# A nanobody against a DUF2267 domain-containing protein

Target, a DUF2267 domain-containing protein from Candidatus Dojkabacteria bacterium: MTDNSLKQQSPQDNRAAQLREDLQQKIVDIITHKLESGEMTEERAKSIAKMTLAKLPEGISYNELMKVVPTIDHEFEELHNAVLPIVVDYQQKIESQIQSKVSELMKQRKYADALILAKQAIEFESKLRPDKSKPSHNE

Starting nanobody, numbered sequentially along the chain: EVQLVESGGGLVQPGGSLRLSCVGSGRSFRLMSVGWYRQAPGQEPEFLARITMFGEIKYADSVKGRFTISRDLAKSTVYLQMDYLKPEDTAVYYCNAEGLFGKYSAWGQGTQVTVSS

Predicted structure:
Amino acid sequence: MTDNSLKQQSPQDNRAAQLREDLQQKIVDIITHKLESGEMTEERAKSIAKMTLAKLPEGISYNELMKVVPTIDHEFEELHNAVLPIVVDYQQKIESQIQSKVSELMKQRKYADALILAKQAIEFESKLRPDKSKPSHNE
Amino acid sequence: EVQLVESGGGLVQPGGSLRLSCVGSGRSFRLMSVGWYRQAPGQEPEFLARITMFGEIKYADSVKGRFTISRDLAKSTVYLQMDYLKPEDTAVYYCNAEGLFGKYSAWGQGTQVTVSS
């Protein structure tokens, strides 16, 4: 019995599965390290594991995964370093795609359309960076 | 770096009972899902029972009602109580520990259980 149909996944499904696996691995490594060093209680470790199972189910779509990943370290700051690279990379990819579309519209002399897209991207990006209100507080 | 040490196997008469133990090393063992499997010569390995780090238990239908898995966290030990043993229960029994999300797997060396009249 072969499961060739299970191996024919879309590129987006493969990307989500790989990212989920990588994130789970980083979370396990953080928990294990801190538990063995005494920096984390068993109760805290179980809470993180429960949250991770709930938010990262097997088969999660790429779109749903990208909505969830920025929320993973909200109550569990220990996970910040696992989450941040994924969020930054995602934001950079979106910014690059938008810049490419704006440049294309500018070459077509569709300046009003390009301006509308750029304005929408700025508004969307500001909604994705809720910590803009905090950086000046720490200086 | 988790190591598993199994014990409690042996020869037992039909209808008898046996308790297997799986002792795990390291603090991380307490966060692992631990299961029992068996393999008779010439057959595929068979899942028997598993207990998760949250205490959730699952049994194979073939042993439900006769086998009981339990855990003693203070001793870092998972037990398989086997009651009403039959000759077809004769096999090498293995414990397996899996870390969170299926990461970092370990197997014990196996312990022989022989049920013979």

All structures and outcomes here are computed rather than measured, and real binding may differ.

## Contacts across the three loops

The first trial combines R27→G and R30→K in the binder's CDR1 with F54→M in CDR2, and is a predicted loss. In the parent, R27 grazes target residues L35 to G38, R30 forms a salt bridge with target E42, and F54 rests against target K50. The variant cannot be placed reliably, so no single swap can be blamed.

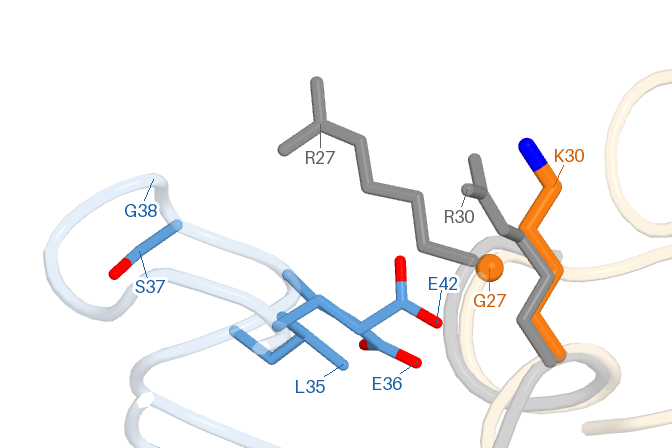
R27→G and R30→K overlaid on the parent's pose near target L35 to G38 and E42, with old side chains gray, new ones orange and target residues blue. In every panel, a dashed line is a polar contact in that particular model; some don't hold up in repeat predictions, and the text doesn't count them.

R27→T, together with L100→M and F101→L in CDR3, is disfavored by the calculation. The parent's L100 meets target I31 and A49, while F101 covers a largely nonpolar patch formed by target Q24, I27, V28, A49, T52 and L53. Both replacements remain hydrophobic, yet no dependable pose emerges, which hints that shape matters here.

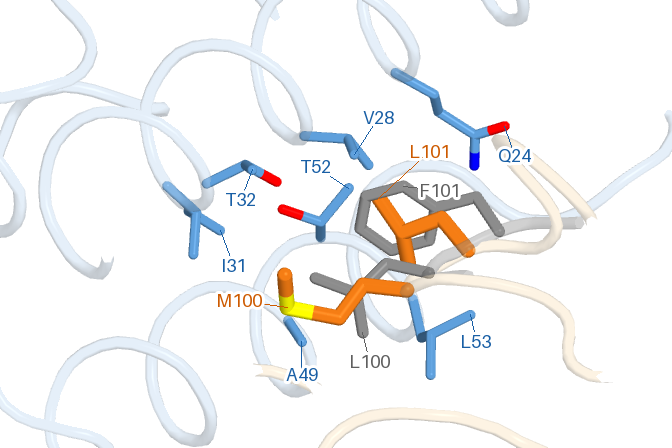
F101→L and L100→M near target Q24, V28, I31, A49 and L53.

A variant with R30→D and F101→L is expected to be a weaker binder. Its position on the target is uncertain. Aspartate could repel target E42, which the arginine attracts, but that effect cannot be separated from the loss of the ring at 101.

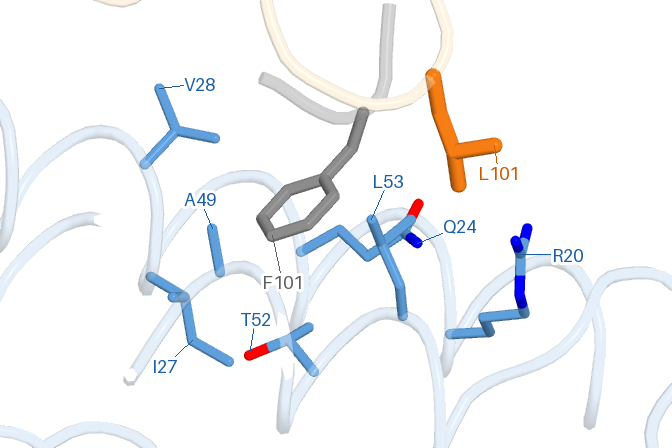
F101→L overlaid on the parent's pose near target Q24, I27, V28, A49, T52 and L53.

R27→H with F54→S leaves predicted binding about the same. Histidine settles against target L35, while serine gives up the contact with target K50. Binder Y104 leans on target D29, and binder L31 leaves target A45. These changes may be minor or may cancel, and the parent stays.

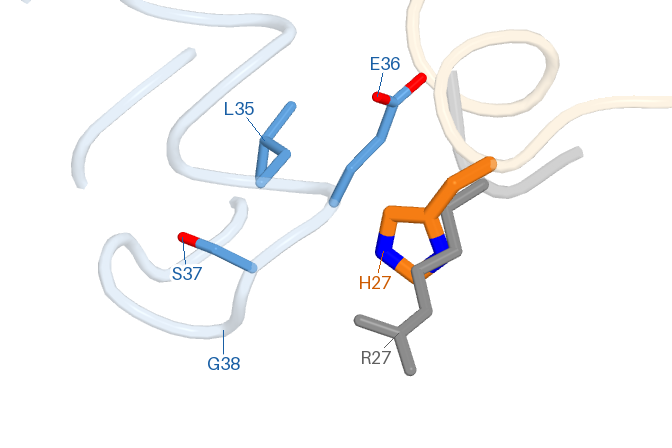
R27→H beside target L35, E36, S37 and G38.

The calculation disfavors the combination of R30→P, L100→Y and Y104→D, and finds no convincing arrangement for it. Proline cannot keep the salt bridge to target E42, and tyrosine brings bulk to target I31 and A49. The parent's Y104 hydrogen-bonds to target Q25 and D29, so an aspartate there might face a like charge. Any of these could contribute.

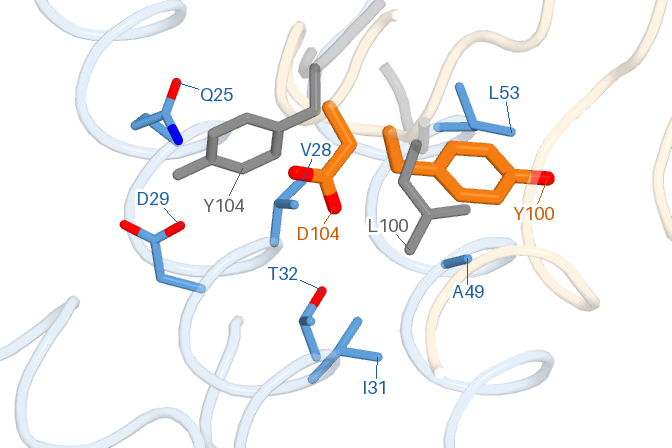
L100→Y and Y104→D overlaid on the parent's pose near target Q25, V28, D29, I31 and A49.

F101→L alone is a predicted loss. The binder again lacks a reliable pose, suggesting that leucine cannot fill the patch between target Q24 and L53 as the broad, flat ring does. This swap may be enough to explain the earlier losses that include it.

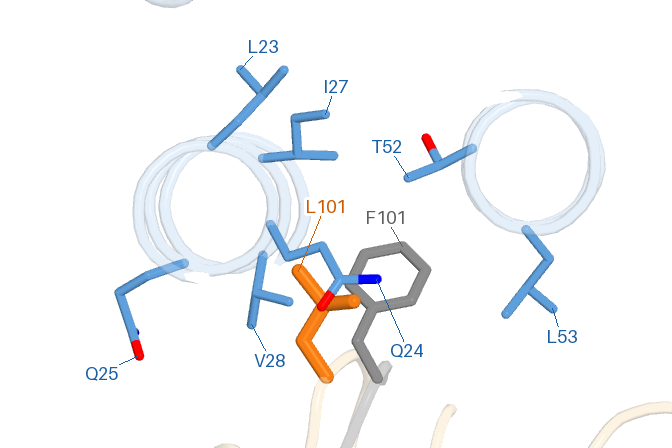
F101→L overlaid on the parent's pose near target Q24, I27, V28, T52 and L53.

## Around target E36 and V28

G26→R, in CDR1, is expected to make a stronger binder and becomes the parent. Glycine has no lasting contact, whereas arginine reaches target E36, a plausible partner for a long, positive side chain. Binder R27 also gains a hydrogen bond to the backbone of target L35, and L100 trades target I31 for V28 and L53. The benefit may therefore extend beyond the new contact.

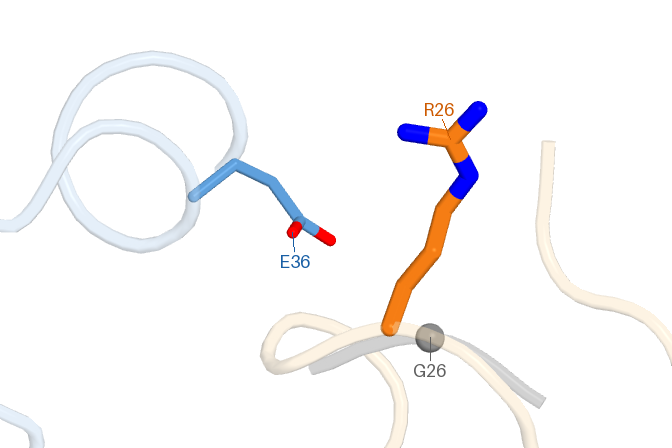
G26→R beside target E36.

R27→T, S28→N and Y104→K together bring a large predicted loss. In the new parent, R27 and S28 hydrogen-bond to target L35 and E36, while Y104 bonds to target Q25 and D29. The variant has no trustworthy pose. Disturbing both sets of polar contacts at once may be the cause.

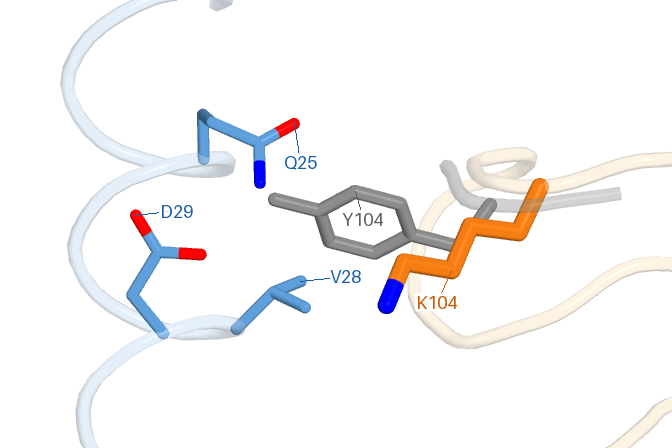
Y104→K near target Q25, V28 and D29.

With F101→R, the nanobody is expected to be a much weaker binder. The parent's ring lies against target Q24, V28, T52 and L53, and the arginine variant finds no clear placement. A charge is probably costly on this surface, and arginine, like leucine, lacks the ring's shape.

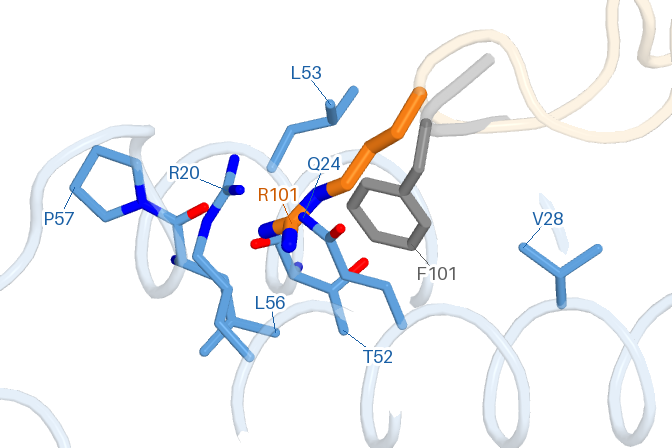
F101→R overlaid on the parent's pose near target R20, Q24, V28, T52 and L53.

S28→L with M53→V in CDR2 is favored by the calculation, and both swaps carry forward. Leucine gives up serine's side-chain hydrogen bond to target E36, keeps the backbone one, and adds contact with target T32. Valine stays against target K46 but no longer reaches A49.

Elsewhere, binder R26 forms a salt bridge with target E36, L31 reaches target K46, and Y104 loses its bond to target Q25. Binder L100 returns from target V28 and L53 to I31. This trial alone cannot divide the credit between the swaps.

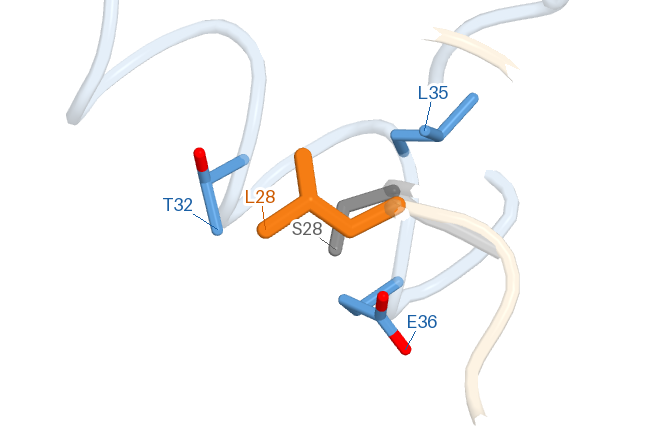
S28→L beside target T32, L35 and E36.

R26→F paired with L100→V is strongly disfavored by the calculation, with no credible pose. Phenylalanine cannot form the salt bridge to target E36, and valine may be too short to span target I31 and A49. Either could account for the result.

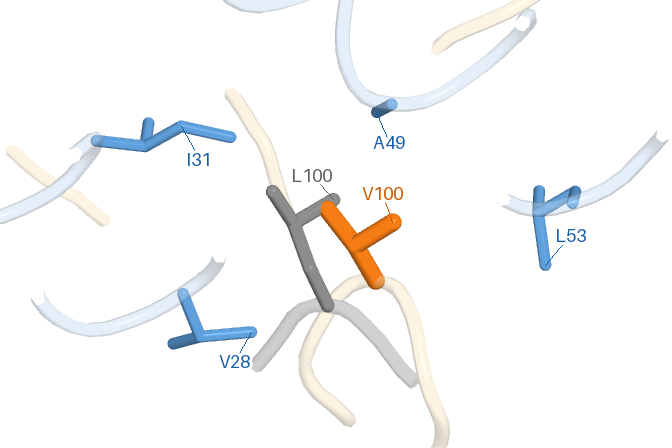
L100→V near target V28, I31, A49 and L53.

## The flanks at target K46 and E21

V53→M, which restores the starting residue, is a predicted loss. Methionine keeps target K46 and regains A49, but binder F101 loses target I27 and A49, and L100 shifts from target I31 to V28 and L53. The longer side chain seems to unsettle CDR3, which suggests that valine contributes to the earlier gain.

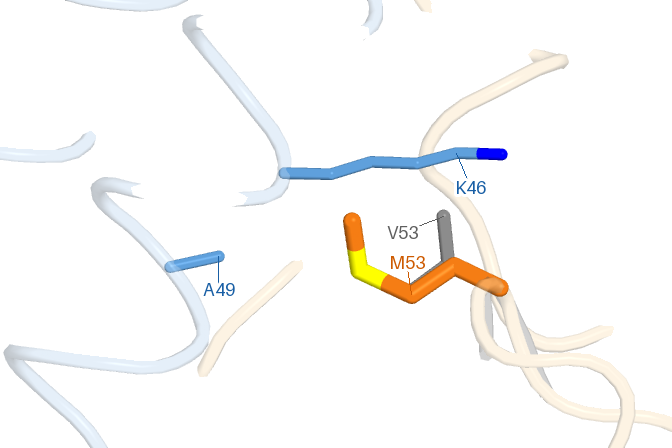
V53→M beside target K46 and A49.

K103→L, in CDR3, is expected to give a far weaker binder. The parent's lysine runs along target Q24, Q25 and V28, forming a salt bridge with E21 and a hydrogen bond to its backbone. Leucine offers nonpolar surface but no charged tip, a likely reason why the variant cannot be positioned with confidence.

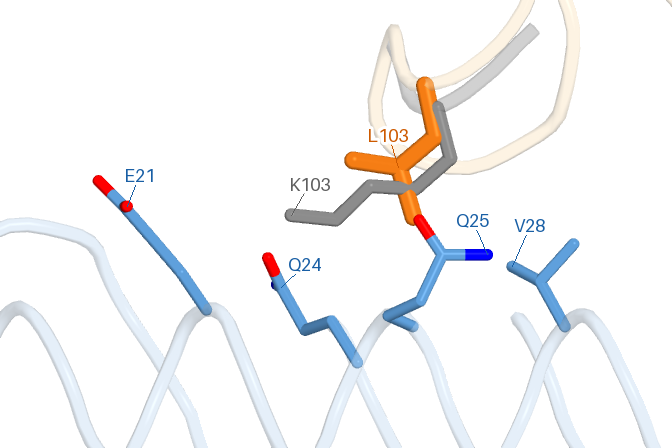
K103→L near target E21, Q24, Q25 and V28.

Combining L31→I in CDR1 with F54→V produces a large predicted loss. Isoleucine keeps target L35 and A45 but loses K46. The parent's F54 now spreads over target A49, K50 and L53, whereas valine only brushes K46 and L53. Binder V53 also loses target K46, F101 loses target I27, and L100 moves from target I31 toward L53. The ring at 54 may matter more here than in the starting design, where serine is tolerated alongside R27→H.

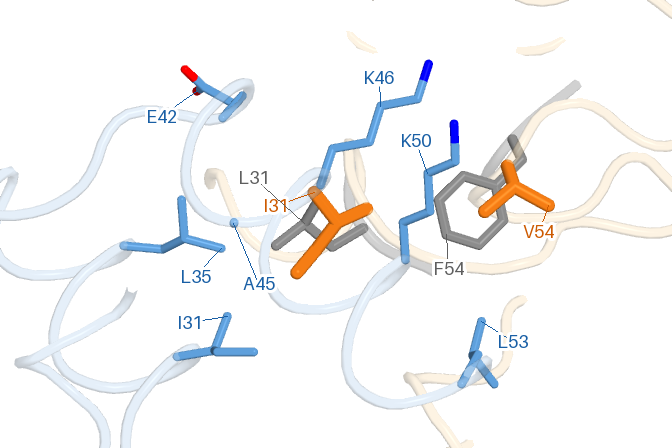
L31→I and F54→V near target L35, A45, K46, K50 and L53.

L31→I with the CDR3 swaps Y104→G and S105→D is a predicted gain, and all are kept. Isoleucine holds target L35 and A45 and exchanges K46 for E42. Positions 104 and 105 have no persistent target contact before or after, and the binder's framework R71 comes near the like charge of target K46. These contacts do not readily explain the gain. Isoleucine is evidently acceptable, however, which points toward F54→V in the preceding loss.

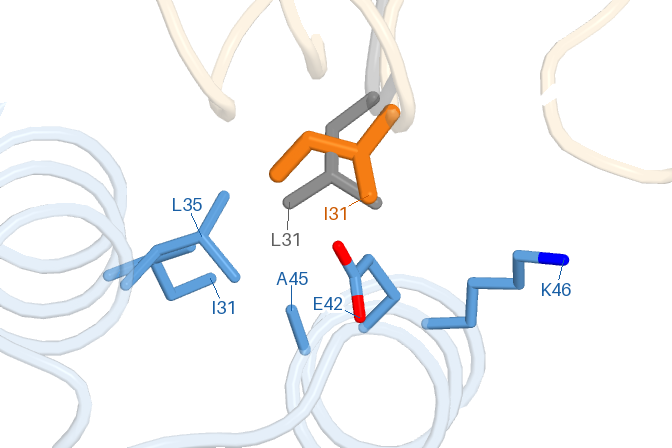
L31→I beside target L35, E42, A45 and K46.

## The complex as a whole

This variant is the best overall and is expected to bind much more strongly than the start, though its modelled interface is only moderately certain. It carries G26→R, S28→L, L31→I, M53→V, Y104→G and S105→D.

Final nanobody: EVQLVESGGGLVQPGGSLRLSCVGSRRLFRIMSVGWYRQAPGQEPEFLARITVFGEIKYADSVKGRFTISRDLAKSTVYLQMDYLKPEDTAVYYCNAEGLFGKGDAWGQGTQVTVSS

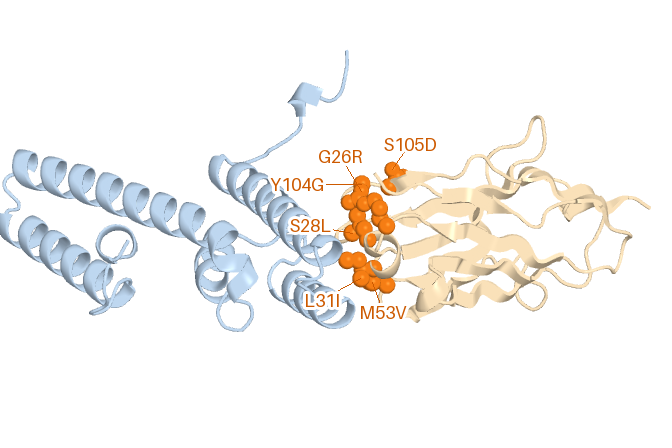
The final complex, with the target pale blue, the binder pale orange and side chains that differ from the start as orange spheres.

The predictions favor a hydrophobic center flanked by positive charges. Binder F101 and L100 cover the helical surface around target I27, V28, I31, A49 and L53, with a ring at 54 alongside. Compact valine suits position 53, while leucine at 28 and isoleucine at 31 fit near target T32 and L35, though neither is tested alone.

At the edges, binder R26 pairs with target E36, R27 and R30 with E42, and K103 with E21. Single swaps support the residues at 26, 53, 101 and 103. They argue against leucine or arginine at 101, methionine at 53 and leucine at 103, while combined swaps caution against shrinking 54 or 100 to valine or removing the charge at 30.